Interviewer: The target is a DUF1697 domain-containing protein from a Verrucomicrobiota bacterium, possibly just one domain of it: MSSVVFLRGVNVGGANRCQPAVIAKQLAKFGVINIGAVGTFVVREDVTESAVRNAFAKKLPFKCEIMIVPAPDVIRLASKDPFAQEPSGENITRFVNVLAKRVRTPPALPLSLPSDDDWLLKVIAIQDRFVLGLYRRQMKAISYLGKVEKLLGVPATNRNWNTIEKVVKILATNR

The starting design is a 64-residue minibinder: MSFLEKYLKEKYGITLAELQEIASGSEELKSMFSEVVAADDKDPEAMKKALKKLQERLLDHYIN

In silico complex, binder last:
Amino acid sequence: MSSVVFLRGVNVGGANRCQPAVIAKQLAKFGVINIGAVGTFVVREDVTESAVRNAFAKKLPFKCEIMIVPAPDVIRLASKDPFAQEPSGENITRFVNVLAKRVRTPPALPLSLPSDDDWLLKVIAIQDRFVLGLYRRQMKAISYLGKVEKLLGVPATNRNWNTIEKVVKILATNR
Amino acid sequence: MSFLEKYLKEKYGITLAELQEIASGSEELKSMFSEVVAADDKDPEAMKKALKKLQERLLDHYIN
């Protein structure tokens, strides 16, 4: 089955620099397609998670957490149109946190910070290894991302929901 | 309360400690944070410009 790979902490700031497109070419035997600049990949070939993890670890010039999820889980997540009832706008970002593992006891949702009436970050769903939310495009909202990760107690990597939409589009056209 | 701290609260709704924490994600962000702090009340316009630049890099760092 196809899989999706999310690297944690790649090409952000001055550390952990690599060229994701070059890595994808170096892993062409797994049918790897690079999305964006921060380490998101579709792996088209039916290979084990262990083989995918080892292949990426060998090509990366640094150690990082490698989140690997089955492609059907990403497709199923997106097919539910999870943001359909949520506000949108230029200053609202839809995000997904990909978790290293499932949260055993998730908090009550929605979780709005600092409050329901004046939210800057809102977690709307936790499904499998995915945390879905919205945040307003302000530095204070970013500080709440760290608080959410600490509250859940599981390492996470953040993506704009648009990246998930690109992944799904690629999976639909390339099997 | 310093000029920087007042400006952060009024303009961005954030404390200096919170800014320092989110800027700790890389050496580049730490360096940009230090530049903002160094400018503070010596050159308020340079501080504001450096802070706006830091905000853009922070948003890129966390939004991806």

Where do they meet?

Designer: Mainly at the target helix spanning Met139 to Leu145, the preceding loop with Arg137, and nearby strand residues such as Tyr135. The binder faces this site chiefly with helices 2 and 4 and its tail. Every structure and outcome here is a computed prediction, and none comes from an assay.

Interviewer: What does L19F do, in helix 2?

Designer: The calculation disfavors it. The binder's Leu19 only grazes the target's Met139, and with phenylalanine there is no reliable pose. The ring may be too bulky for that space.

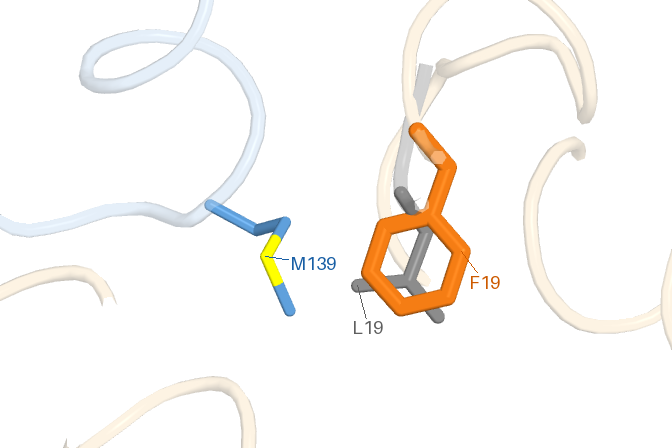
The L19F swap beside Met139, with the old side chain gray, the new one orange and the target's residues blue. Only one of the repeated predictions is pictured each time, with dashes for its possible hydrogen bonds; the text counts only contacts that most of the models share.

Interviewer: And Q55M, in helix 4?

Designer: It is computed to be unfavorable. The binder's Gln55 rests against the target's Met139. Methionine might seem a natural nonpolar partner, yet this mutant has no dependable placement, so perhaps the polar amide matters.

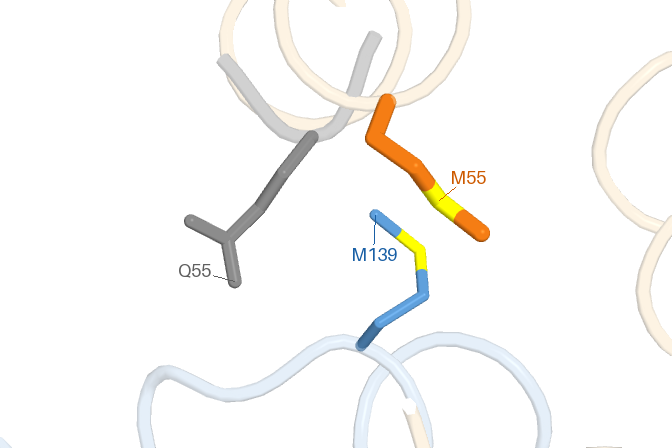
The Q55M swap next to the target's Met139.

Interviewer: How about L58I, along the same helix?

Designer: The modelled interface is essentially unchanged. The binder's Leu58 lies against the target's Met139, while isoleucine brushes Met139 and Ile142. A similar-sized aliphatic residue seems tolerated, but the starting design remains the running best.

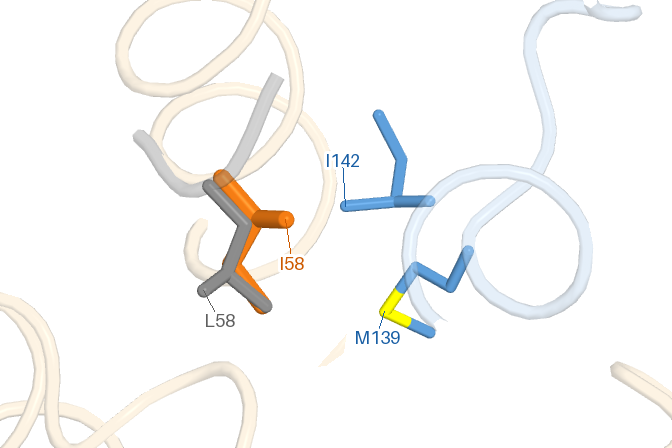
The L58I swap with the target's Met139 and Ile142.

Interviewer: What happens with I63F, in the tail?

Designer: The modelled interface improves greatly. The binder's Ile63 meets only the target's Tyr135, whereas phenylalanine also reaches Leu121, Ala141, Ile142 and Leu145. The ring appears to fill a hydrophobic pocket between the target's helix and strands. This mutant becomes the running best.

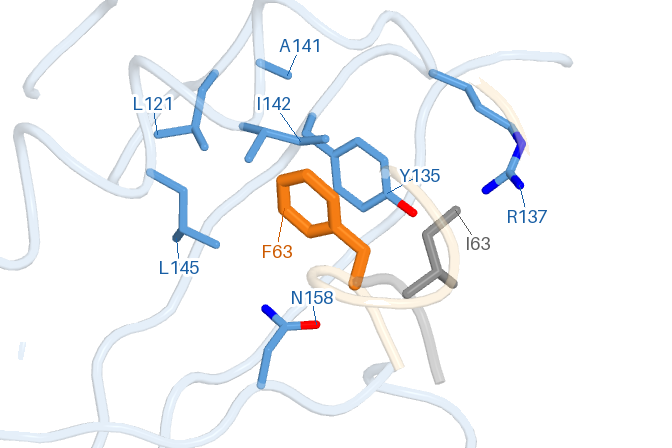
The I63F swap among target residues including Leu121, Tyr135, Ala141, Ile142 and Leu145.

Interviewer: On that background, what about L59F in helix 4?

Designer: The calculation favors it. The binder's Leu59 contacts the target's Arg137 and Ile142; phenylalanine keeps those and adds Tyr135, Gln138 and Met139. Its broad face probably covers this surface more fully. The binder's Glu18 also gains packing against the target's Lys140. The running best now carries Phe59 and Phe63.

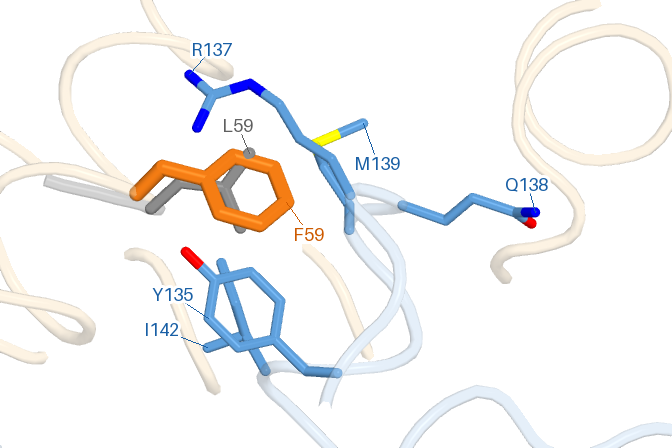
The L59F swap with the target's Tyr135, Arg137, Gln138, Met139 and Ile142.

Interviewer: And F3V, in helix 1?

Designer: It is computed to be about neutral. Neither side chain makes lasting contact with the target, which likely explains the indifference. Phe3 stays.

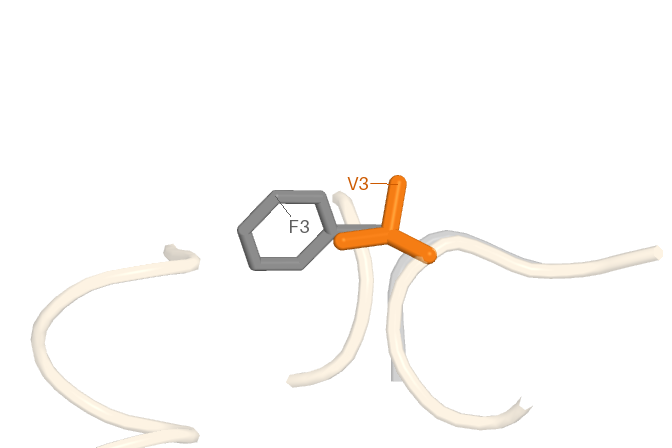
The F3V swap, with no target residue near enough to draw.

Interviewer: What does H61F do, in helix 4?

Designer: The calculation has no real preference. The binder's His61 skims the target's Val12, and phenylalanine settles against Val12 and Gly13. Extra contact with this loop brings no evident gain, so the swap is not kept.

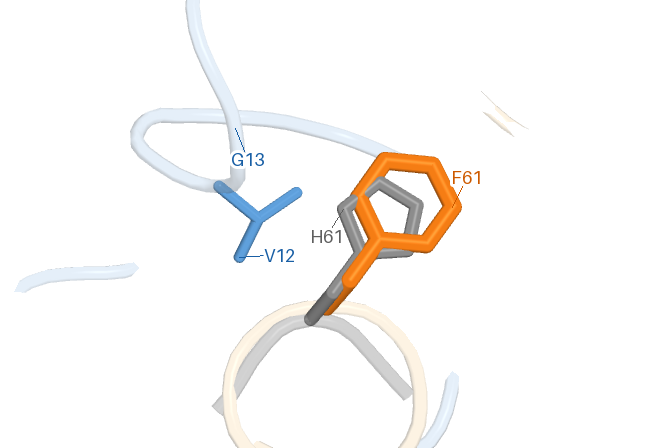
The H61F swap beside the target's Val12 and Gly13.

Interviewer: How does E56D fare, also in helix 4?

Designer: The modelled interface holds level. The binder's Glu56 hardly reaches the target's Arg137, while the shorter aspartate forms a salt bridge with it. Water may compete for those charges, leaving little net benefit. Glu56 stays.

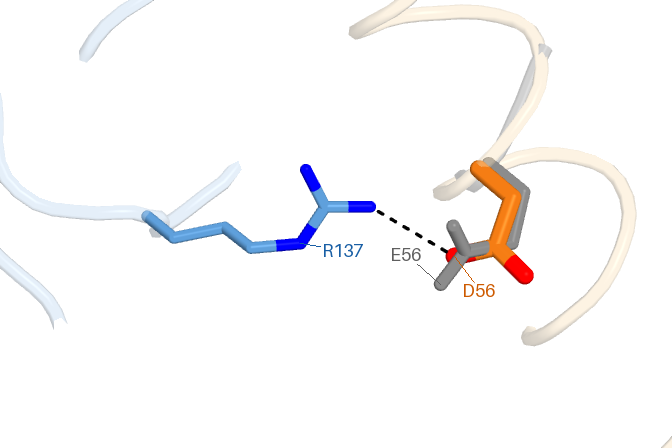
The E56D swap near the target's Arg137.

Interviewer: And E18Q, in helix 2?

Designer: That is disfavored by the calculation. The binder's Glu18 lies along the target's Lys140 and forms a salt bridge with it. Glutamine only grazes Lys140 and Ser143. A backbone hydrogen bond appears between the binder's Gly13 and Lys140, but apparently cannot make up for the lost charge pair.

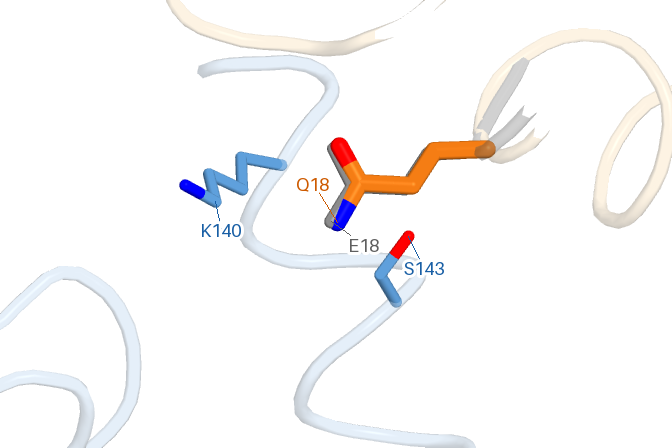
The E18Q swap with the target's Lys140 and Ser143.

Interviewer: What about Q55V?

Designer: The modelled interface deteriorates. Valine still meets the target's Met139, as glutamine does, and the binder's Phe63 picks up contact with the target's Leu121 and Ala141. These contacts don't explain the decline, though the amide is again missing.

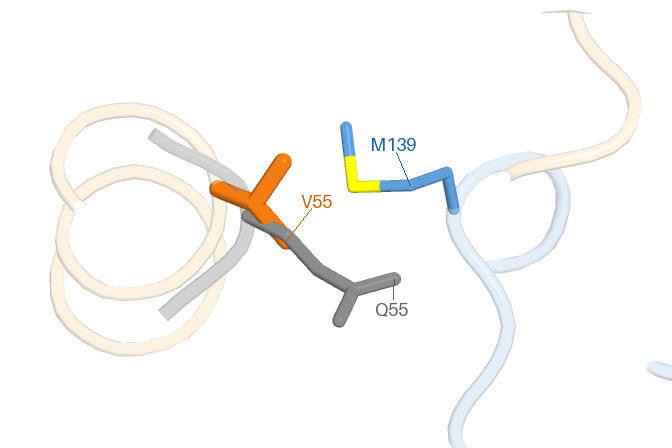
The Q55V swap beside the target's Met139.

Interviewer: And Q55L?

Designer: It is computed to be strongly unfavorable. Where glutamine sits against the target's Met139, leucine leaves the binder without a trustworthy pose. Methionine, valine and leucine differ in shape but are all nonpolar, which suggests this position needs glutamine's polarity.

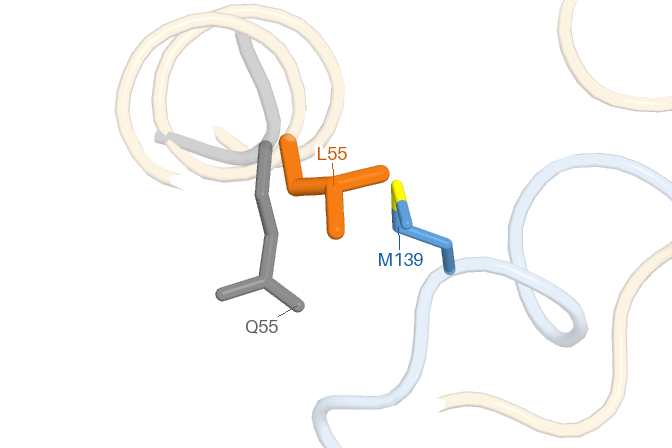
The Q55L mutant laid onto the earlier design's pose, with the target's Met139.

Interviewer: What comes of I22A, in helix 2?

Designer: The calculation disfavors it heavily. The binder's Ile22 nestles against the target's Ile142 and Ser143, while alanine scarcely reaches Ile142. The binder's Leu58 and Phe63 gain some packing, but its Asn64 loses a backbone hydrogen bond to the target's Asn158. The small methyl group probably leaves a gap against the target helix.

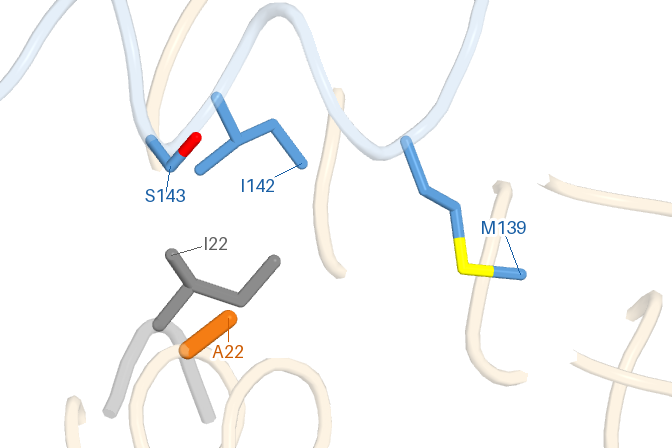
The I22A swap with the target's Met139, Ile142 and Ser143.

Interviewer: How about L58Y?

Designer: The modelled interface deteriorates sharply. Leucine fits against the target's Met139, but tyrosine yields no credible pose. Since isoleucine is tolerated, the likely trouble is the large ring or its hydroxyl in a snug nonpolar space.

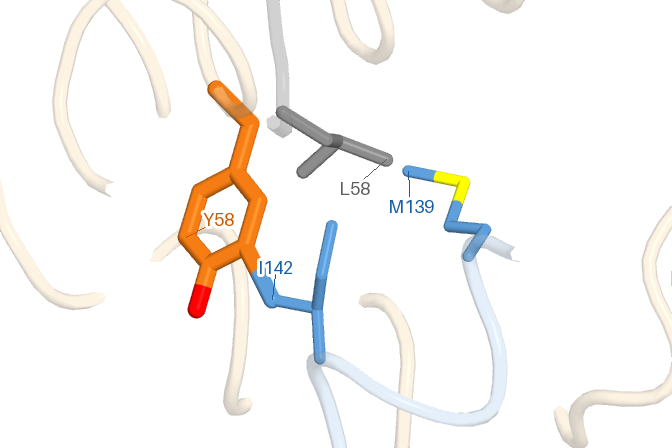
The L58Y swap near the target's Met139 and Ile142.

Interviewer: What does F63A do?

Designer: It is strongly disfavored by the calculation. In the running best, Phe63 sits against the target's Tyr135, Ile142 and Leu145. Alanine instead makes a backbone hydrogen bond to the target's Asn160, and the binder shifts. Some new contacts form, but its Phe59 leaves the target's Tyr135 and its Asn64 leaves Val38. The ring seems to anchor the pose.

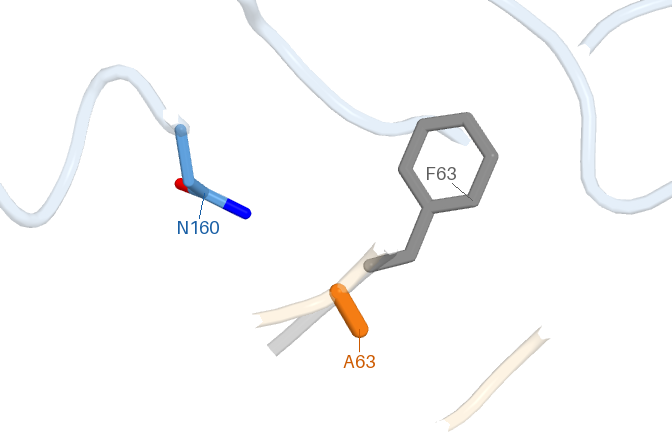
The F63A swap with the target's Asn160, the old binder laid onto the new pose.

Interviewer: And F63I, restoring the original residue?

Designer: That is computed to be highly unfavorable. Isoleucine keeps the target's Tyr135 but gives up Ile142 and Leu145. The binder's Phe59 also loses the target's Met139, and the Asn64 hydrogen bond to Asn158 disappears. Hydrophobicity alone seems insufficient without the ring's reach.

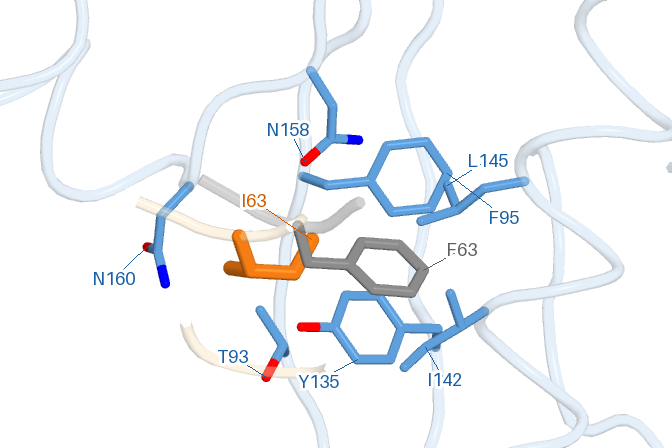
The F63I swap among target residues including Tyr135, Ile142, Leu145 and Asn158.

Interviewer: What about F59E?

Designer: The modelled interface deteriorates badly. Phenylalanine spans the target from Tyr135 to Ile142, while glutamate merely brushes Ile142 and makes no salt bridge with nearby Arg137. The binder's Glu18 packing and Asn64 hydrogen bond also go. This spot appears to need nonpolar coverage.

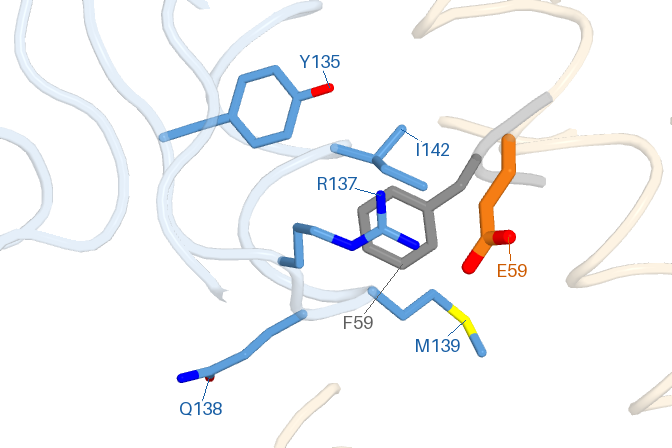
The F59E swap with the target's Tyr135, Arg137, Gln138, Met139 and Ile142.

Interviewer: Which design comes out best overall?

Designer: The one carrying I63F and L59F, strongly favored over the start and with a confidently predicted interface: MSFLEKYLKEKYGITLAELQEIASGSEELKSMFSEVVAADDKDPEAMKKALKKLQERLFDHYFN

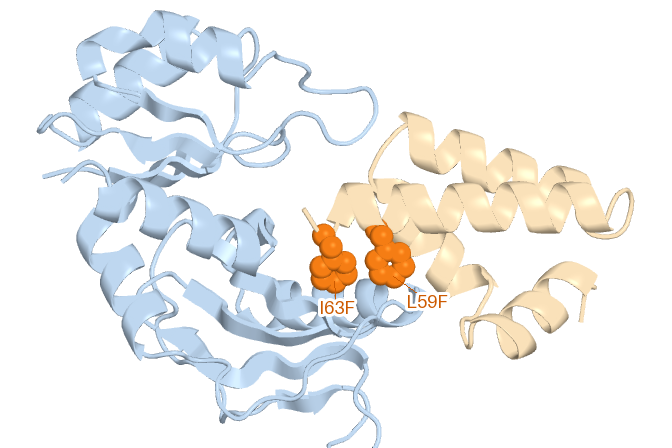
The whole final complex, with the target pale blue, the binder pale orange and the side chains changed by L59F and I63F as orange spheres.

Interviewer: So what does this target want from a binder?

Designer: The predictions favor phenylalanine at binder position 63, reaching the target's Tyr135, Ile142 and Leu145, and another at 59, covering Tyr135, the Arg137 loop and the start of the helix. Along that helix, they favor isoleucine's bulk at 22, medium aliphatic residues at 19 and 58, polar glutamine at 55, and glutamate at 18 paired with the target's Lys140.

They argue against shrinking 22 or 63, putting an acid at 59, neutralizing 18, making 55 nonpolar, or placing rings at 19 or 58. Added contacts at 56 and 61 bring no computed gain.